Reshaping a minibinder against archaeal prefoldin subunit alpha

An arginine at the end of a helix marked the binding site on archaeal prefoldin subunit alpha, offering both a long side chain to lean against and a backbone open to hydrogen bonding. Around it lay acidic groups and patches of nonpolar surface. The structures and binding effects described here were all predicted by computation, and none was measured.

Target sequence: MTQDEKVDQIVYSMELIRQQLEEIEGQIQSLAVILQDLAATTDFLRNISRIEGDSLIPIGRGLYIEGEVKNKDRVVVNIGSNAYKKATIKDAISILEERKNDAAKALDSSRKSESDLQQRYAQLEDYLNRVYKK

Starting minibinder, 79 residues: MKKPTLTMVSFPSPALNGAITISMDTETGELTVTVKRGDKKEEVEMTMEQVEEFLRKYAEGAEVIIDFLRRKLEKVKAR

This is the structural model for those sequences.
Amino acid sequence: MTQDEKVDQIVYSMELIRQQLEEIEGQIQSLAVILQDLAATTDFLRNISRIEGDSLIPIGRGLYIEGEVKNKDRVVVNIGSNAYKKATIKDAISILEERKNDAAKALDSSRKSESDLQQRYAQLEDYLNRVYKK
Amino acid sequence: MKKPTLTMVSFPSPALNGAITISMDTETGELTVTVKRGDKKEEVEMTMEQVEEFLRKYAEGAEVIIDFLRRKLEKVKAR
Repeated sequence: MTQDEKVDQIVYSMELIRQQLEEIEGQIQSLAVILQDLAATTDFLRNISRIEGDSLIPIGRGLYIEGEVKNKDRVVVNIGSNAYKKATIKDAISILEERKNDAAKALDSSRKSESDLQQRYAQLEDYLNRVYKK
Repeated sequence: MKKPTLTMVSFPSPALNGAITISMDTETGELTVTVKRGDKKEEVEMTMEQVEEFLRKYAEGAEVIIDFLRRKLEKVKAR
């Protein structure tokens, strides 16, 4: 294998790593949003019994509506596969905490993969720099 | 003795990488801002003016939340 062919292989590998890094960064951002949402929802539910009268309720897409929560004992929660159940507040919090833990683990795993790919990219870049120094 | 009842709003904040909760004591109008990031929680008492400035900086839809809180604070003062 010639030096030119070896350089072409390295450049190709670097381009693949760059694409993988873009995908991982998107996944990291998505998981961060999920974690922020879960934290806010859990805080609301933990305090739901103390909330008096009107609340400002998010209805999606940055929209809010004023409303009084009539049922402070149960919520409808998505339990997977487009299935929903009426859960107690305690059970709903437990479900959300499990989802928080799962998302946090996925985020940690994604950040480790990102770090590993960044190190591989830097190693290949350093090799190309040494090849061209002469 | 009962714990005071609250007017409360909770929402995600991308700018803080966490969640913000604004609570108001329905008897006194006292405002508390709570920021939760992972396992860490910070609570700070703020004036309404400070809450407004905080929300404009860190909340999506800040003016809707501010208007809601102002109206509830006026109810407390009218009692």

That arginine was target R50. In the binder's first strand, L6 paired its backbone with target R50 and E52, while M8 rested against target N47 and I51. Binder K36 formed a salt bridge with target D43. The binder's second helix laid F68 across target D54, S55, L56 and E66, with its R71 and K72 bridging to E66 and D54, respectively. Each mutant was built on the current lead, the best design up to that point.

The first mutant, M8S with F11W, scored far below the starting design. Binder M8 had lain against target N47 and I51, and F11 had grazed target A40 and Y64. No reliable binding arrangement was predicted afterward. Serine may have left a hollow, or tryptophan may have been too bulky.

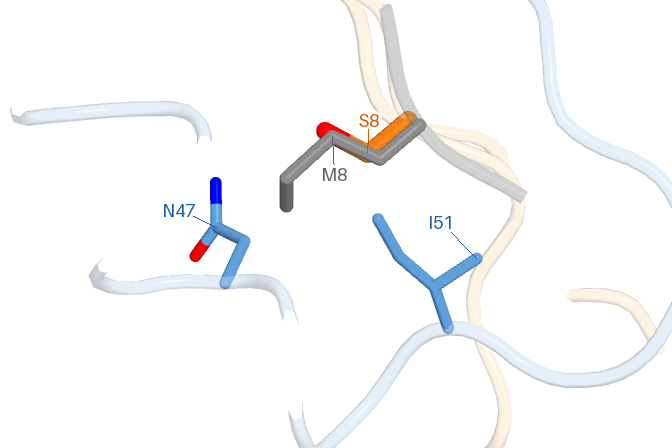
Binder M8S beside target N47 and I51, with the old side chain gray, the new one orange and target residues blue. In every panel, a dashed line is a polar contact in that particular model; the text goes by what most predictions agree on, which may be fewer bonds.

With P12F and E60F, the modelled interface deteriorated sharply. Binder P12 had fitted against target Q36 and D37, while E60, in a loop, had brushed target Y64. The mutant could not be placed with confidence, so crowding by the new rings remained only a possible cause.

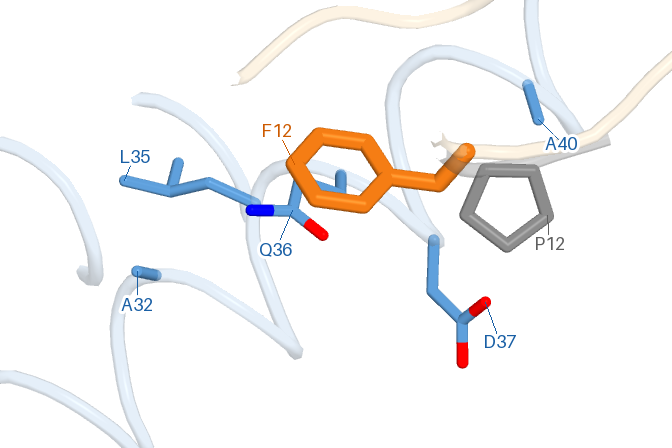
Binder P12F, laid onto the earlier design's pose, near target Q36, D37 and A40.

P4W together with A19V was expected to hurt greatly. Binder P4 had made a backbone hydrogen bond to target R50, and A19, in the second strand, had sat against target A39 and A40. Facing alanines can leave little room for a branched valine, but no dependable complex emerged to support that idea.

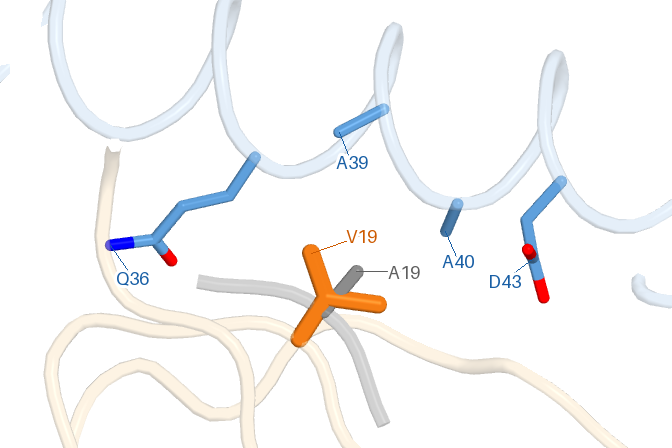
Binder A19V with target Q36, A39, A40 and D43.

The L6I and K72Q mutant scored above the starting design. Binder I6 kept the backbone pairing and added contact with target I51, perhaps because a beta-branched nonpolar residue suited both the strand and that neighbor. Q72 gave up the salt bridge to target D54, but binder K75 took it over. Binder M8 also reached target D43, and binder D67 came near the like-charged target E66. Both mutations were carried forward, their separate effects unknown.

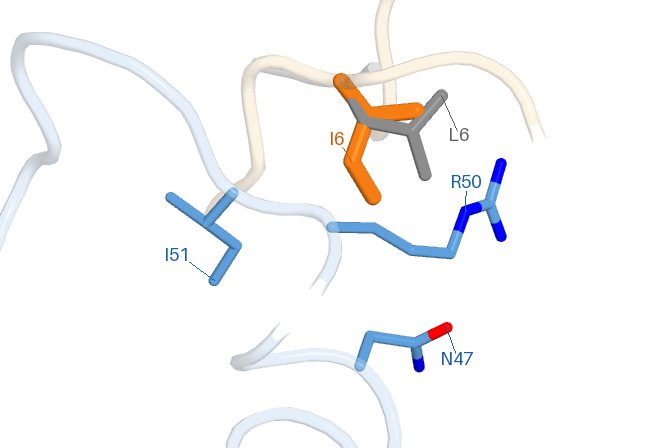
Binder L6I with target N47, R50 and I51.

I6V and P14D scored below the current lead. Binder V6 retained isoleucine's partners, and loop position 14 still only skimmed target Q36. Binder M8 lost contact with target D43, although binder D67 moved away from target E66. The contacts gave no clear explanation; valine may have filled its space less fully, or aspartate may have loosened a loop that proline had stiffened.

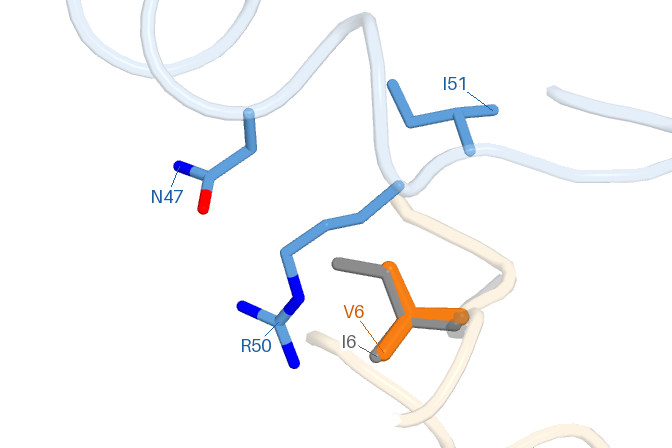
Binder I6V with target N47, R50 and I51.

After S23P and K36R, the modelled interface improved. Binder position 23, in the second strand, had no lasting contact with the target in either form. In the third strand, R36 preserved the salt bridge to target D43, still close to the positive target R46. Elsewhere, binder T7 gained a hydrogen bond to the backbone of target D54, and binder S10 exchanged simple contact with target A40 for a hydrogen bond to its backbone and contact with target F44. Binder M8 left target D43. These shifts suggested that the sheet had settled differently, and the pair entered the current lead.

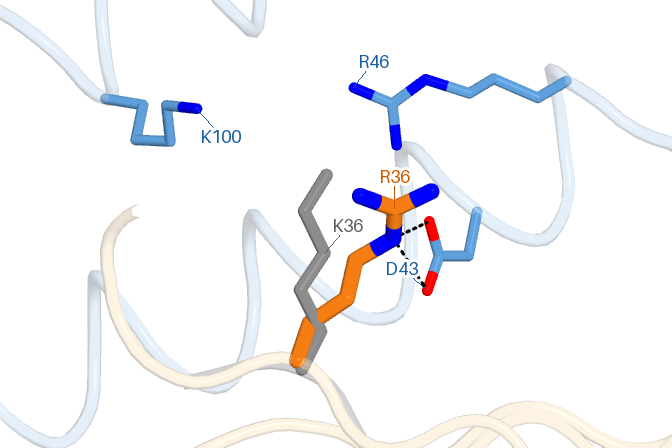
Binder K36R with target D43, R46 and K100.

P4R with I65V scored about level with the current lead. Binder R4 kept the hydrogen bond to target R50, as a backbone interaction can despite a new side chain. In the second helix, position 65 made only glancing contact with target L56 before and after. Neither mutation was kept.

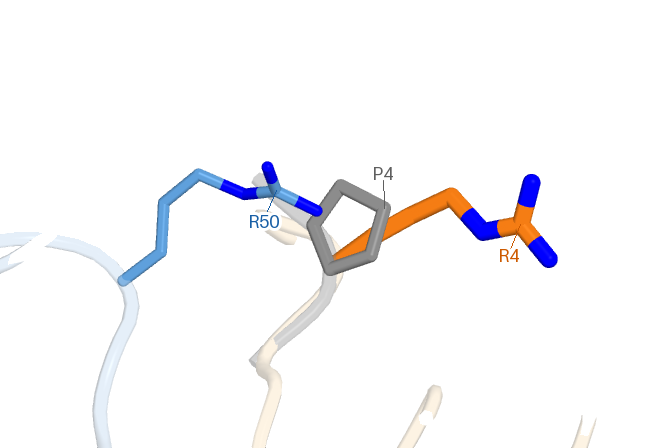
Binder P4R beside target R50.

The combination of I65M and Q72T was expected to hurt severely. The longer binder M65 settled against target L56 and Y64, but T72 lost glutamine's faint contact with target D54, and the salt bridge from binder K75 to D54 disappeared. The added nonpolar contact apparently did not make up for disruption farther along the helix.

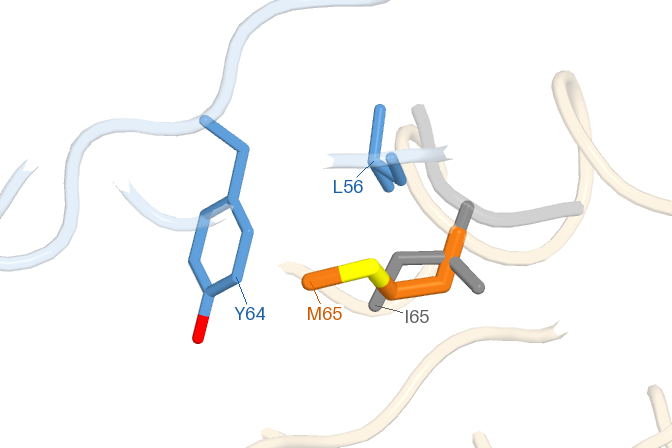
Binder I65M with target L56 and Y64.

With F11M and F68Y, the modelled interface deteriorated. Binder F11 had rested against target Y64 in the current lead, whereas methionine merely brushed Y64 and A40. Binder Y68 remained against target S55, L56 and E66 and hydrogen-bonded to the backbone of D54. The lost aromatic contact, or the cost of removing water from a hydroxyl, may have outweighed that bond.

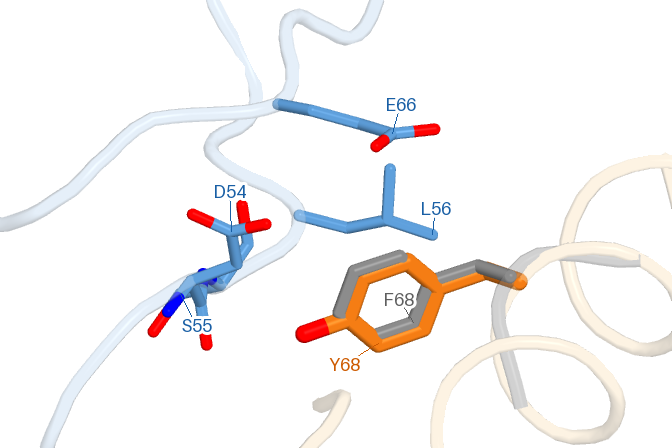
Binder F68Y with target D54, S55, L56 and E66.

A mutant carrying S13N and R36Y scored far below the current lead. Binder S13 had scarcely met target Q36, while R36 had supplied the salt bridge to target D43. Loss of that charge pair was a plausible cause, although the prediction yielded no trustworthy arrangement to inspect.

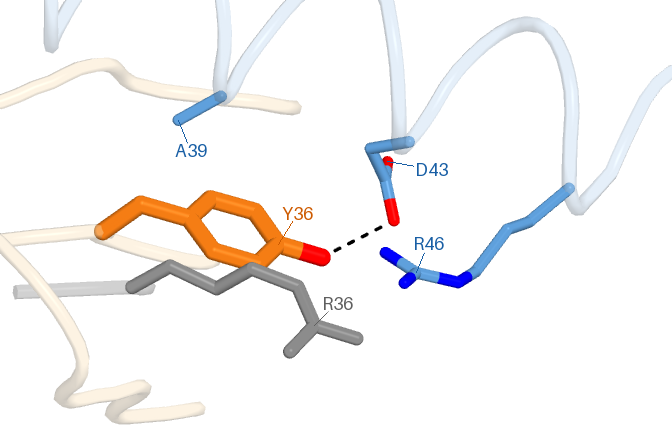
Binder R36Y with target A39, D43 and R46.

Introducing I6R and F11I made the modelled interface deteriorate greatly. Binder R6 kept the backbone pairing and hydrogen-bonded to target N47, but it lost target I51 and put a positive charge beside target R50. Binder I11 still met target Y64, while binder T7 lost its bond to target D54. Charge repulsion and reduced nonpolar contact at position 6 offered a likely explanation.

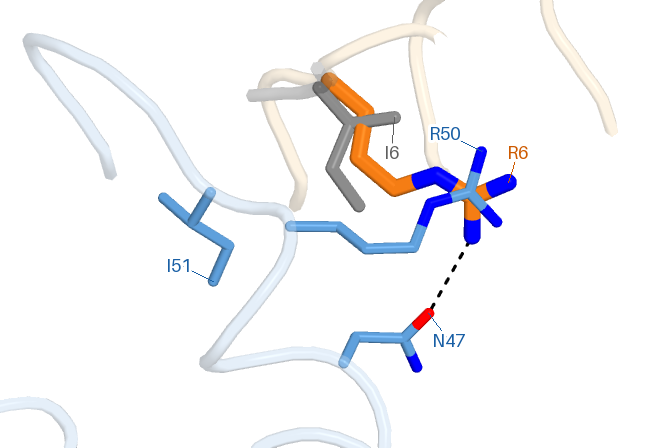
Binder I6R with target N47, R50 and I51.

R36Y paired with I65V scored far below the current lead. Binder Y36 replaced the salt bridge to target D43 with a hydrogen bond. Binder V65 and M8 gained contact with target L56 and D43, respectively, but binder T7 lost its bond to target D54 and S10 drew away from target F44. Because I65V had been tolerated alongside P4R, suspicion fell mainly on removing the arginine.

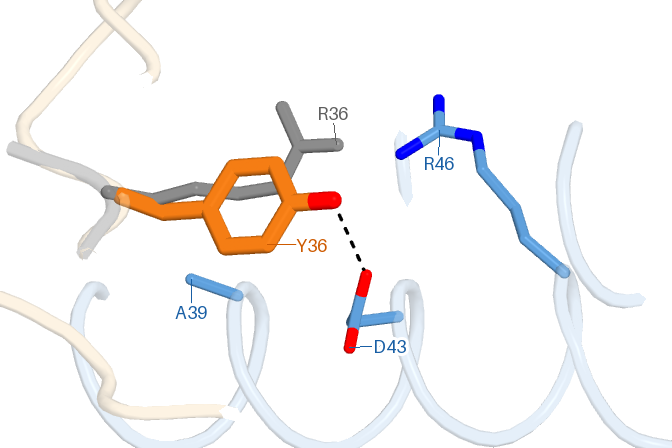
Binder R36Y among target A39, D43 and R46.

T5K and M8L were expected to help. Binder T5 had rested against target E52; the longer lysine kept that contact, lay along target R50 and hydrogen-bonded to the backbone of target S49. Binder L8 met the same target residues as methionine had, F44, N47 and I51, possibly with less flexibility to surrender. Binder T26 gained a hydrogen bond to target E52 as T7 lost its bond to target D54. Both mutations joined the current lead, sharing the credit.

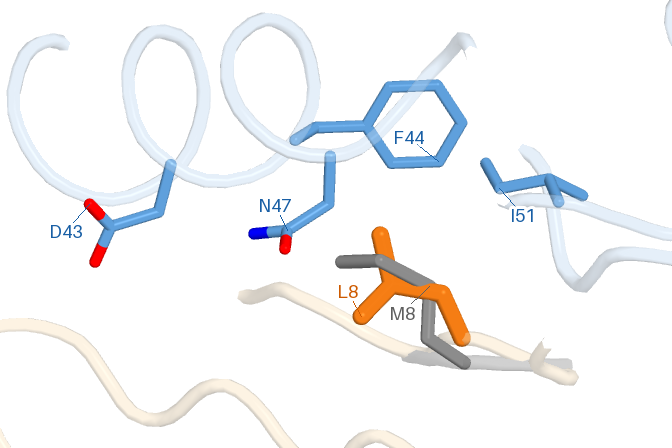
Binder M8L with target D43, F44, N47 and I51.

The P14Y and N17Y mutant scored below the current lead. Binder Y14 extended from its loop to meet target V33 and Q36 and hydrogen-bond to D37, where proline had only grazed Q36. In the second strand, however, Y17 lost asparagine's hydrogen bond to target Q36. That loss, or a less rigid loop, may have outweighed the new contacts.

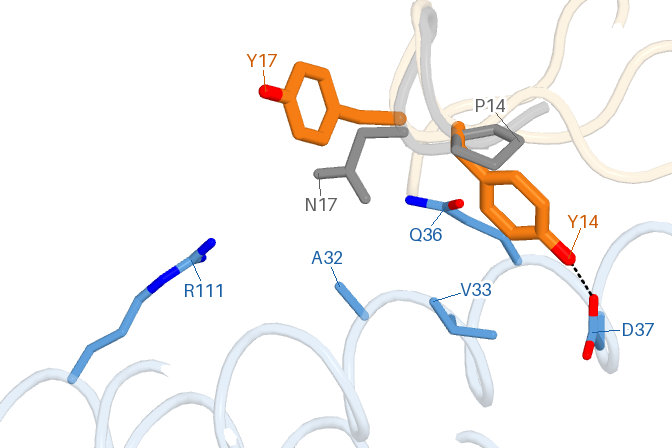
Binder P14Y and N17Y near target V33, Q36 and D37.

K3Y with Q72D was expected to hurt badly. Binder K3 had leaned on target R50, and Q72 had lightly touched target D54. No confident placement was found for the mutant. Repulsion between the new aspartate and target D54 was plausible, but the tyrosine could also have contributed.

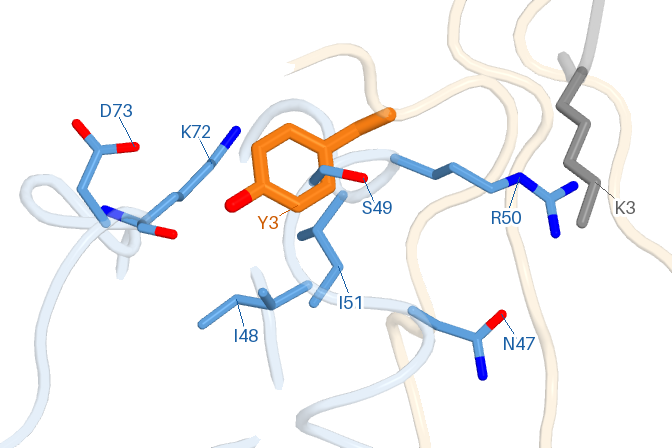
Binder K3Y, laid onto the earlier design's pose, near target S49, R50 and I51.

With S10M and N17Y, the modelled interface deteriorated steeply. Binder M10 touched target A40, F44 and P58 but lacked serine's hydrogen bond to the A40 backbone. Y17 again lost the bond to target Q36, and binder T21 lost its bond to target D43. Binder I65 gained contact with target L56, while binder K3 approached the like charge of target R50. The larger methionine may have displaced the sheet, compounding any cost of N17Y.

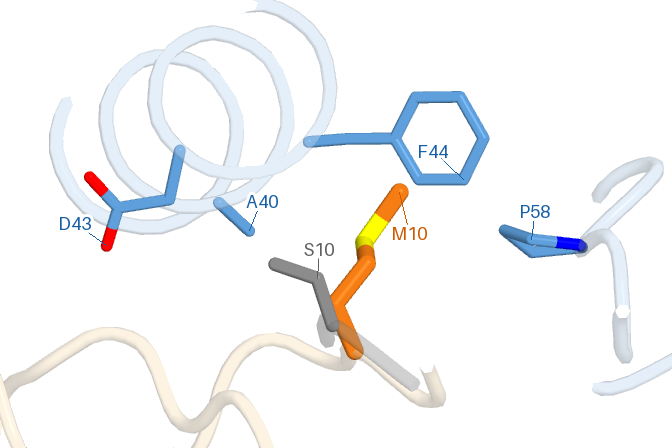
Binder S10M with target A40, D43, F44 and P58.

The best design overall carried T5K, L6I, M8L, S23P, K36R and K72Q. It scored far above the start, and its interface was predicted with confidence.

Final sequence: MKKPKITLVSFPSPALNGAITIPMDTETGELTVTVRRGDKKEEVEMTMEQVEEFLRKYAEGAEVIIDFLRRQLEKVKAR

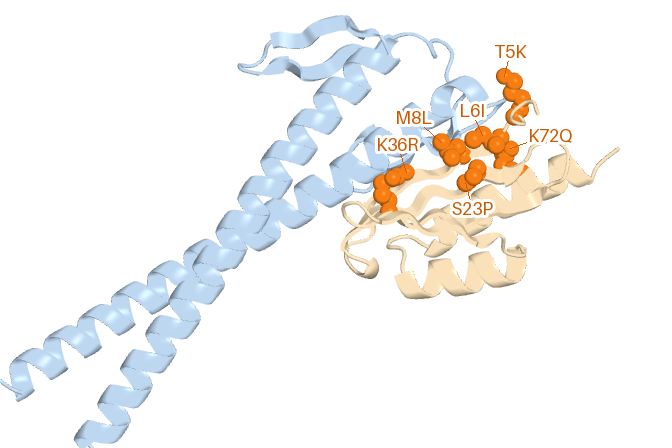
The final complex, with the target pale blue, the binder pale orange and side chains that differ from the start shown as orange spheres.

Because mutations came in pairs, preferences at single positions remained inferences. The predictions favored a binder strand paired with the backbone of target R50 and E52, carrying nonpolar I6 and L8 against the surface formed by target F44, N47 and I51, with a long K5 just before it. They favored compact binder residues along the target helix, namely S10, P12 and A19, together with N17 to hydrogen-bond to target Q36. Positive binder R36, R71 and K75 matched target D43, E66 and D54, respectively, while aromatic binder F68 covered target L56. The predictions argued against bulky replacements along the target helix, a small polar residue at binder position 8, a positive charge at 6, a negative charge at 72, and extra nonpolar contact gained at the expense of an existing salt bridge or hydrogen bond.